Student: The target is the toxin YoeB from the Microgenomates group: MEILPLSEKVKNKIEKQGLRRKFDKQTKLLINNLKHPGLNIELLEPREYGIYSFRIDIKHRALFVFRPDKQAVEILAITLHYR
The starting binder is this nanobody: AVQLQASGGGFVQPGGSLRLSCAASGFTFSSYNMGWFRQAPGKEREFVSAISSSGGSTYYADSVKGRFTISRDNSKNTVYLQMNSLRAEDTATYYCARNDSDLPLVVFKYIDDIVWGQGTQVTVSS

Computed backbone of the complex, before any changes:
Amino acid sequence: MEILPLSEKVKNKIEKQGLRRKFDKQTKLLINNLKHPGLNIELLEPREYGIYSFRIDIKHRALFVFRPDKQAVEILAITLHYR
Amino acid sequence: AVQLQASGGGFVQPGGSLRLSCAASGFTFSSYNMGWFRQAPGKEREFVSAISSSGGSTYYADSVKGRFTISRDNSKNTVYLQMNSLRAEDTATYYCARNDSDLPLVVFKYIDDIVWGQGTQVTVSS
């Protein structure tokens, strides 16, 4: 599993929120084991769009999609808890 | 400075209708997806509806689908929410929102890259 290069918007959000180290830790887990319990991966509604999230820290999640070949993920956004 | 001013709220009986307006200034209105959120007392803000920058696509929360219609007029820098068949549970402060994300319209409710406007009160009571 690999992660596609981050957009400038995603990179800037990570820096503004001080999340670089936590994000890097979680993406290493994602690359090595999608089922790692520390990721807390969720499928977002509407489910048919295939948009997932993983936990960065207690307050932040990353939104992502799988590429069609399932060999890579694309990080779409960094957000606070979606409630 | 970006400004979003919602208006058109008021008191209405159940089954009634209201039309909300949101006047936008300080940015290129036609370049942004727009939406409505609402917040009832003691609750978190919730997504109501969204519309694409061109107005060609719309998305609604299940609780309002079929009763509310979002629209926009890019020549007037205004987004609208026509609310029909109003119910007591629609009572809330309604907020106009600009979407600053690149995400699809259907996930508008999950993002925090949003600029919020001033709200307008809607009260549905007999």
How does it sit, numbering each chain sequentially?

Tutor: Mostly through CDR3. Binder L103, V106 and V107, with Y59 from CDR2, cover target P46, Y49, I51, L76 and A77. Binder Y110 lies against target L44, E45 and Y82, while binder D112 and D113 pair with target K13. All structures and binding effects here are computed, and only experiments could confirm them. This design is our first reference.

Student: Binder I111 grazes target T79, while D112 pairs with target K13 and hydrogen-bonds to T79 and L80. Does I111L+D112S weaken or strengthen binding?

Tutor: It is predicted to weaken it. No reliable pose emerges; losing the aspartate's charge is a plausible cause, though the edits aren't separated.

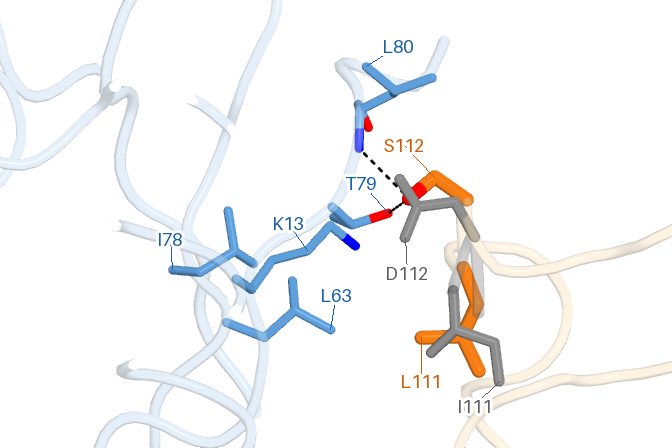
I111L+D112S near target K13, T79 and L80, with old side chains gray, new ones orange and target residues blue. Only one of the repeated predictions is pictured each time, with dashes for its possible hydrogen bonds; a bond that most other predictions lack is treated as absent in the text.

Student: Binder Y110 hydrogen-bonds to target E45 and T79, and D112 pairs with target K13. What happens with Y110R+D112N?

Tutor: Predicted binding gets much weaker, with no dependable placement. Trading a packed ring for a charge while removing a salt bridge probably costs too much.

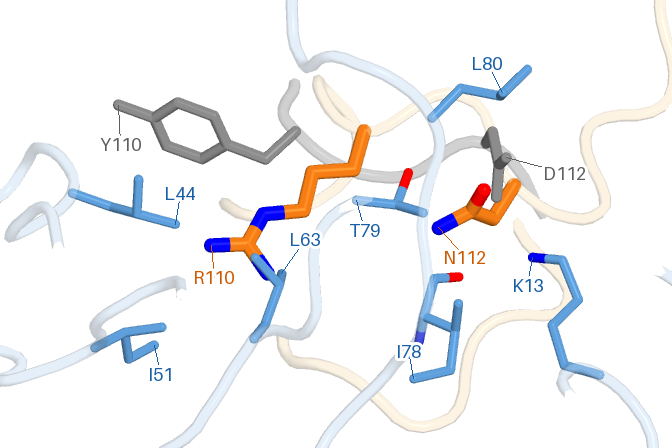
Y110R+D112N laid onto the reference pose, near target K13, L44 and T79.

Student: Binder V106 rests on target P46 and Y49, and D113 pairs with target K13. Would I regret ordering V106N+D113S?

Tutor: Probably; computed binding is far worse, and the pose is uncertain. Asparagine may be too polar for those rings, and serine cannot form a salt bridge.

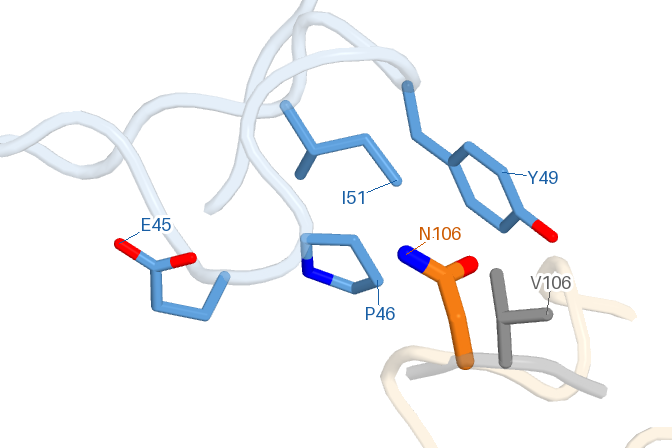
V106N beside target P46, Y49 and I51.

Student: Binder K109 brushes target E45, and D112 holds target K13, T79 and L80. Should K109Y+D112Q keep, gain or lose binding?

Tutor: It is expected to lose a great deal. New contacts are unclear, but glutamine is neutral and longer than aspartate, so it may fit that polar network poorly.

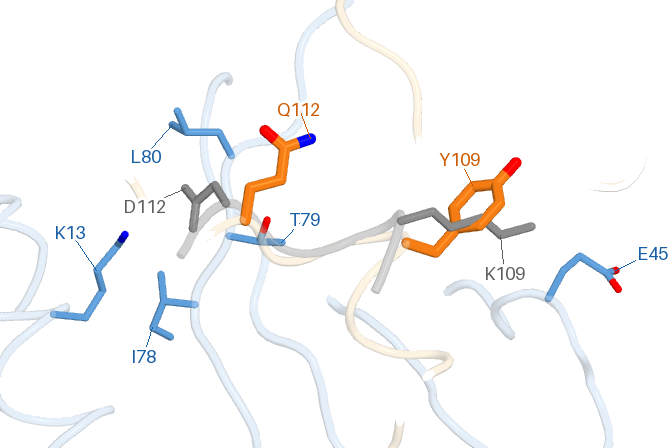
K109Y+D112Q with target K13, E45, T79 and L80.

Student: Binder Y59 lies on target P46, and L103 on target L76 and A77. Does Y59V+L103S weaken or strengthen binding?

Tutor: It weakens it sharply in the prediction, leaving no trustworthy pose. Both side chains shrink, probably giving up nonpolar contact.

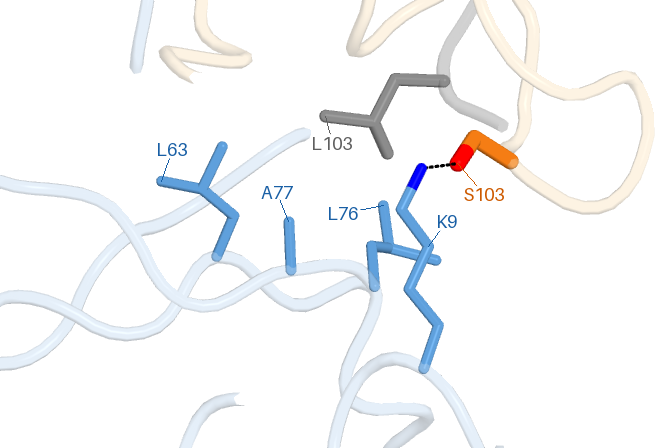
L103S near target L76 and A77.

Student: Binder N99 has no lasting contact, and V107 touches target I51. What happens if we go with N99E+V107I?

Tutor: Predicted binding improves, and this candidate becomes the reference. E99 forms a salt bridge with target K9, and I107 reaches target L63 and L76. The charge pair, the larger hydrophobic side chain, or both may help.

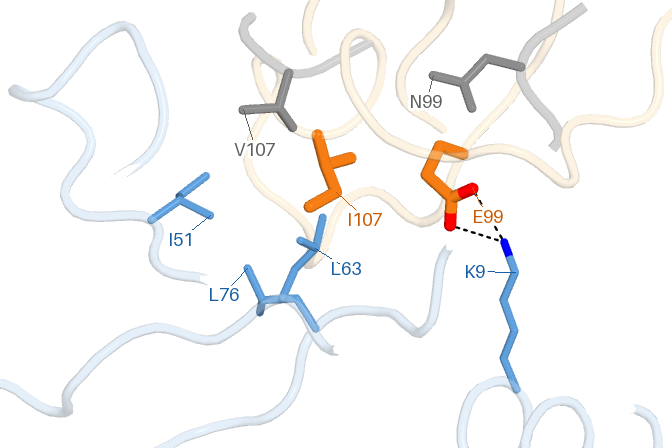
N99E+V107I with target K9, I51, L63 and L76.

Student: Binder Y110 sits against target L44 and Y82, while I111 skims target A77 and T79. Is Y110R+I111V an order I'd regret?

Tutor: Probably; modelled binding is far worse, without a settled pose. Both candidates containing Y110R fare badly, suggesting arginine cannot replace the ring, though neither tests it alone.

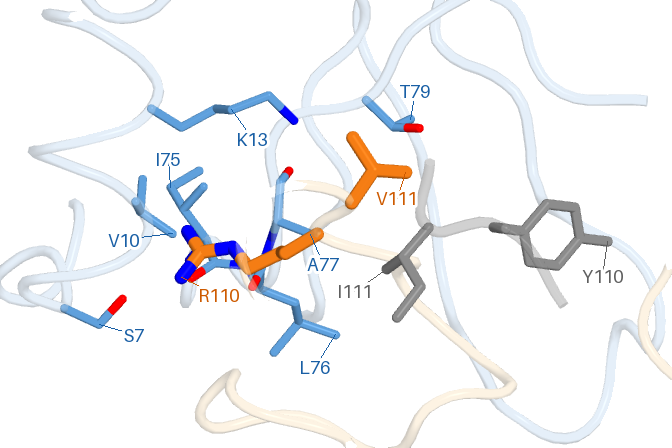
Y110R+I111V laid onto the reference pose, near target L76, A77 and T79.

Student: Binder E99 pairs with target K9, and V106 contacts target Y49. Is E99D+V106I expected to keep, gain or lose binding?

Tutor: Likely to lose it. I106 touches target P46, Y49 and I51, and binder D100 gains a backbone hydrogen bond to target K9. But D99 loses the salt bridge, perhaps being too short. Binder I107 also leaves target L63 and L76, and D112 drops a hydrogen bond to target T79.

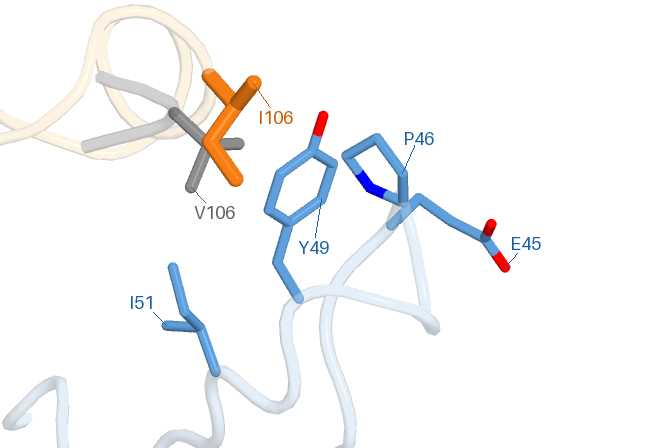
V106I among target P46, Y49 and I51.

Student: Binder S101 makes no consistent contact, and K109 only brushes target E45 and P46. Does S101G+K109L weaken or strengthen binding?

Tutor: It strengthens predicted binding, so both edits join the reference. Neither residue gains contacts, but binder P104 now meets target I51, while D112 loses a hydrogen bond to target T79. The loop may settle differently; the contacts give no clear explanation.

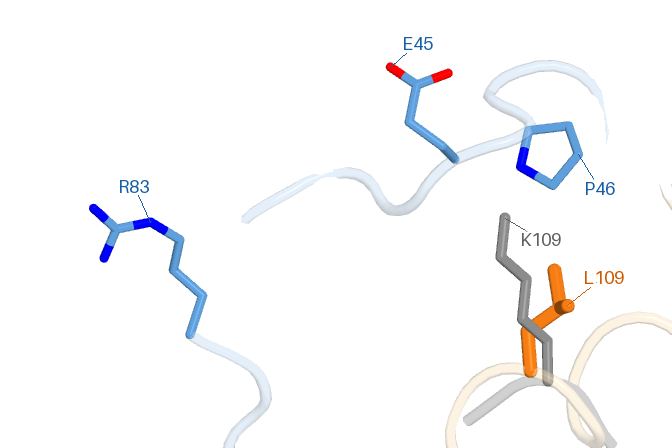
K109L near target E45, P46 and R83.

Student: Binder E99 pairs with target K9, and Y110 nestles against target L44, L63 and Y82. What happens with E99K+Y110K?

Tutor: Computed binding gets far weaker, and no pose is convincing. K99 may repel target K9, while K110 would bring charge to a largely nonpolar spot.

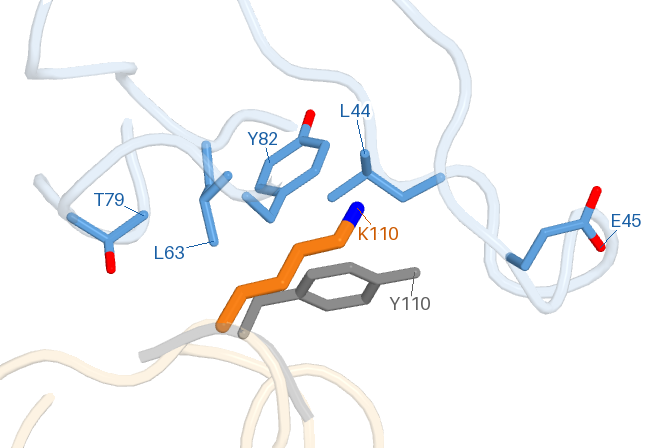
Y110K laid onto the reference pose, near target L44, L63 and Y82.

Student: Would I regret Y110L+D112N, which replaces that same binder tyrosine and the aspartate linking target K13, T79 and L80?

Tutor: Probably; the prediction is far worse, with the placement unresolved. Leucine is hydrophobic but lacks the ring and hydroxyl, and asparagine has aspartate's shape without its charge. Either loss could matter.

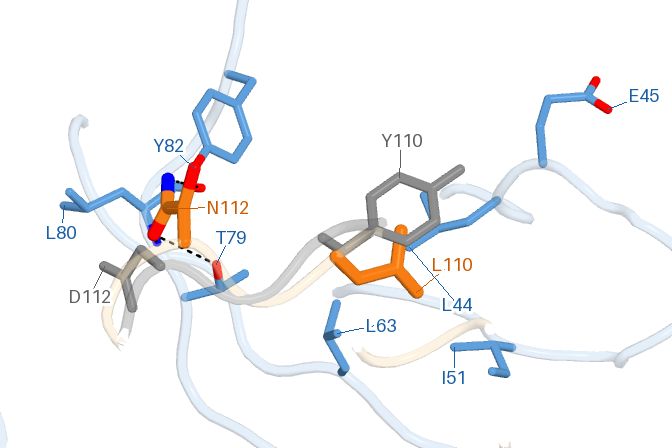
Y110L+D112N with target L44, E45, T79 and L80.

Student: Binder F108 has no stable contact, and L109 grazes target E45 and P46. Should F108Q+L109P keep, gain or lose binding?

Tutor: It is expected to lose heavily, and has no reliable pose. Direct contacts don't explain that. Proline may distort the loop, or the phenylalanine may support it internally.

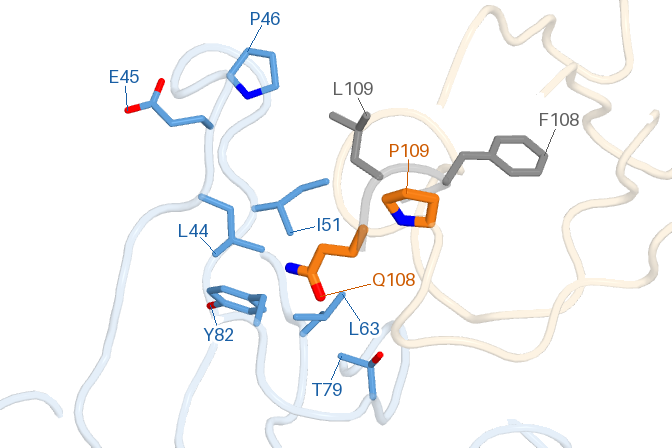
F108Q+L109P laid onto the reference pose, near target L44, E45 and P46.

Student: Binder Y59 covers target P46 and Y49, and Y110 hydrogen-bonds to the backbone of target E45. Does Y59M+Y110F weaken or strengthen binding?

Tutor: It greatly weakens modelled binding, leaving the pose in doubt. Phenylalanine lacks the hydroxyl for that hydrogen bond, though losing the ring at binder position 59 may contribute.

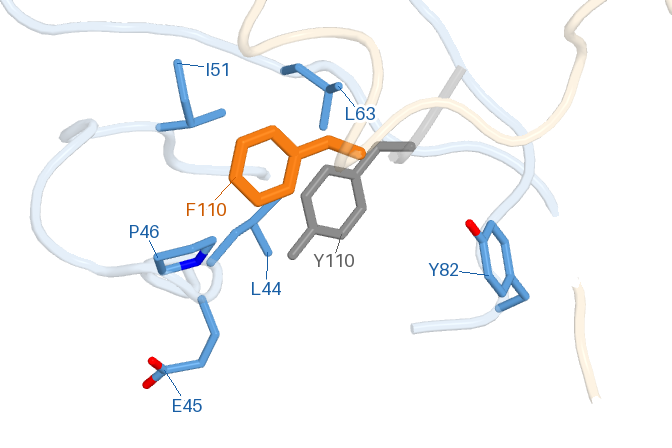
Y110F beside target L44, E45, L63 and Y82.

Student: Binder P104 touches target I51 and L76, and V106 fits against target P46, Y49 and I51. What happens with P104D+V106Y?

Tutor: Predicted binding falls steeply, with no clear arrangement. Aspartate probably suits this hydrophobic patch poorly, and tyrosine may be too bulky for the valine's space.

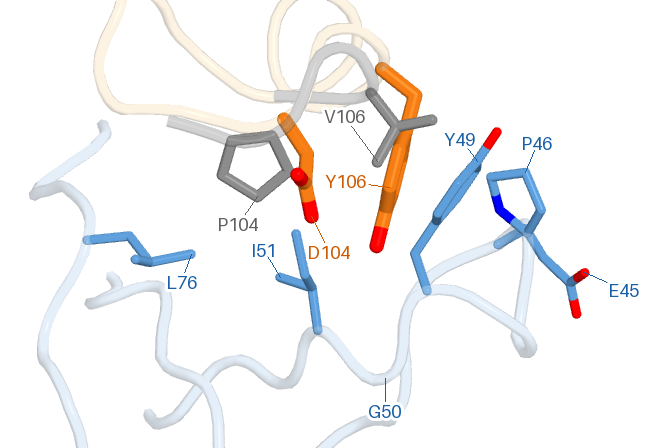
P104D+V106Y with target P46, Y49, I51 and L76.

Student: Binder Y59 rests on target P46 and Y49, and I111 skims target A77 and T79. Is Y59M+I111R something I'd regret ordering?

Tutor: Probably; computed binding gets worse. M59 only grazes target Y49, binder P104 leaves target I51, and R111 sits near target K9 and K13, which likely repel it. Since a pose survives Y59M here, Y110F looks more suspect in the earlier pair.

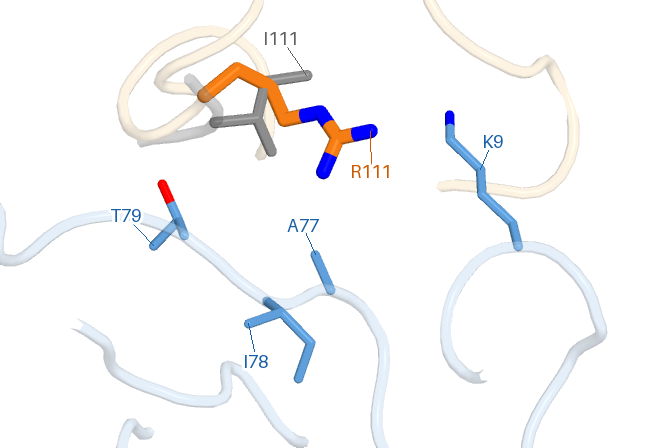
I111R near target K9, A77 and T79.

Student: Binder L103 contacts target L76, and D112 holds target K13, T79 and L80. Is L103M+D112Y expected to keep, gain or lose binding?

Tutor: A large loss is expected, without a credible pose. Serine, asparagine, glutamine and tyrosine at binder position 112 all accompany losses, suggesting the carboxylate matters, although each comes with another edit.

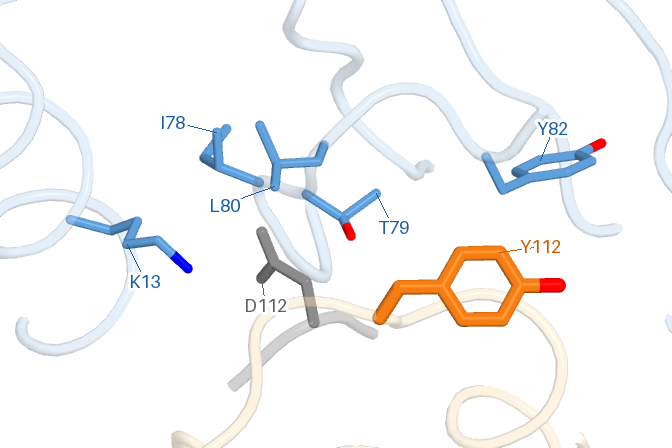
D112Y beside target K13, T79 and L80.

Student: Binder Y59 lies on target P46 and Y49, and P104 on target I51 and L76. Does Y59W+P104W weaken or strengthen binding?

Tutor: It weakens predicted binding greatly, and the nanobody sits differently. W59 hydrogen-bonds to the backbone of target Y49 and contacts Y49, I51 and L76, while W104 meets target L63. The large rings may force a poorer overall fit.

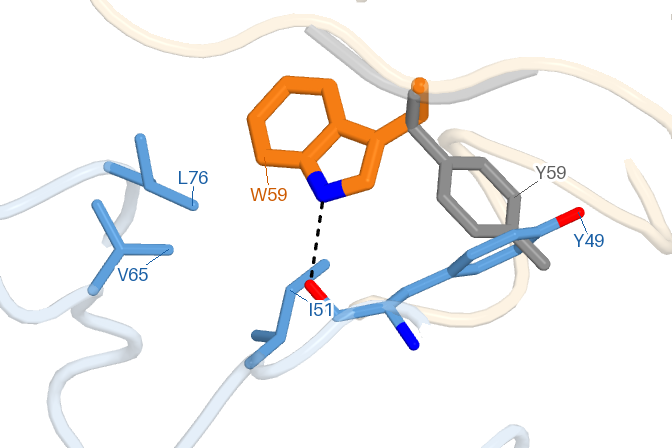
Y59W with the old binder laid onto the new pose, near target Y49, I51 and L76.

Student: Binder N33, in CDR1, has no regular target contact, and I111 brushes target A77 and T79. What happens with N33I+I111L?

Tutor: Modelled binding improves, making this the reference. The contacts don't say why: neither residue gains any, and binder I107 loses target L63. It does suggest that D112S was the trouble in I111L+D112S.

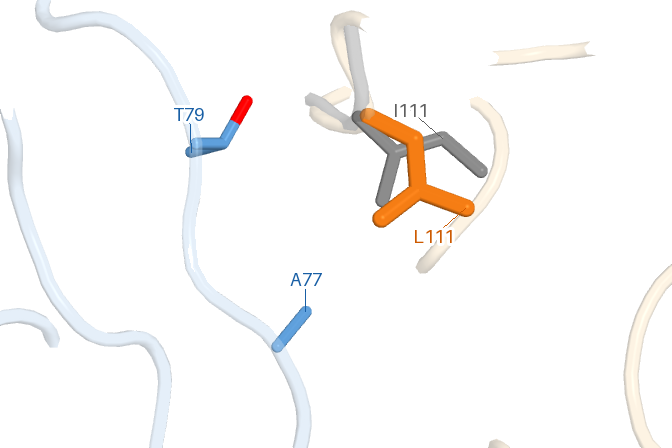
I111L beside target A77 and T79.

Student: Neither binder D102 nor I114 consistently touches the target. Would I regret ordering D102S+I114L?

Tutor: Not really; predicted binding is about the same, and the reference stays. Neither new residue engages the target, which probably explains the tolerance.

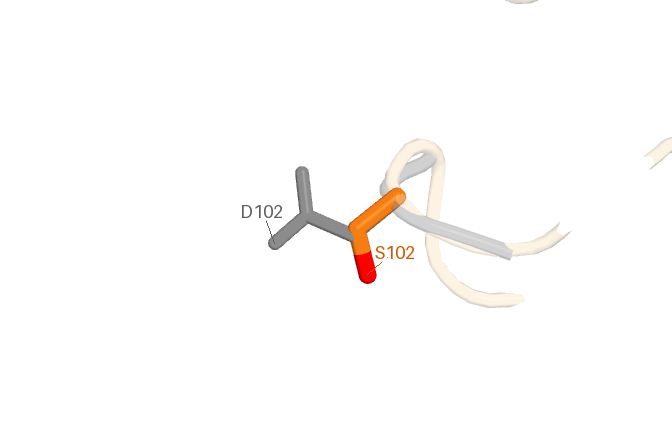
D102S, with no target residue close enough to draw.

Student: Which design comes out best overall?

Tutor: The one carrying N33I+N99E+S101G+V107I+K109L+I111L, predicted to bind far better than the start, with a confidently modelled interface: AVQLQASGGGFVQPGGSLRLSCAASGFTFSSYIMGWFRQAPGKEREFVSAISSSGGSTYYADSVKGRFTISRDNSKNTVYLQMNSLRAEDTATYYCAREDGDLPLVIFLYLDDIVWGQGTQVTVSS

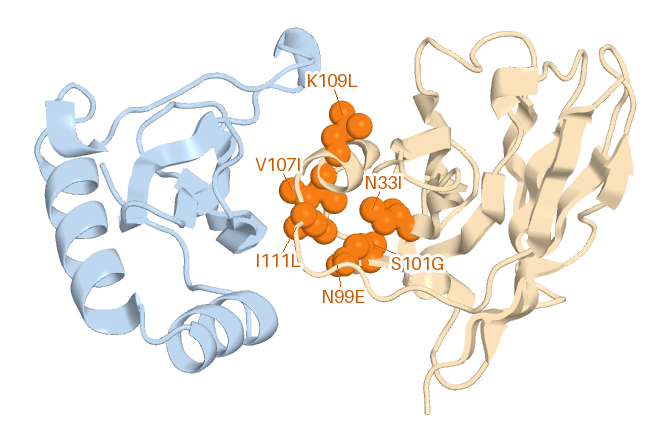
The final complex, with the target pale blue, the binder pale orange and side chains that differ from the start as orange spheres.

Student: So what does this target want from a binder?

Tutor: The predictions favor acidic residues facing its helical lysines: binder E99 for target K9, and D112 and D113 for target K13, with D112 also bonding to target T79 and L80. They favor tyrosine at binder position 110, its ring against target L44 and L63 and its hydroxyl reaching the backbone of target E45. Over target P46, Y49, I51 and L76, they favor binder Y59 and the modest hydrophobic side chains of L103, P104, V106 and I107.

They disfavor positive charge near those lysines, polar or oversized replacements on the hydrophobic patch, and F108Q+L109P within the loop. Because the edits come in pairs, each single-position preference remains an inference.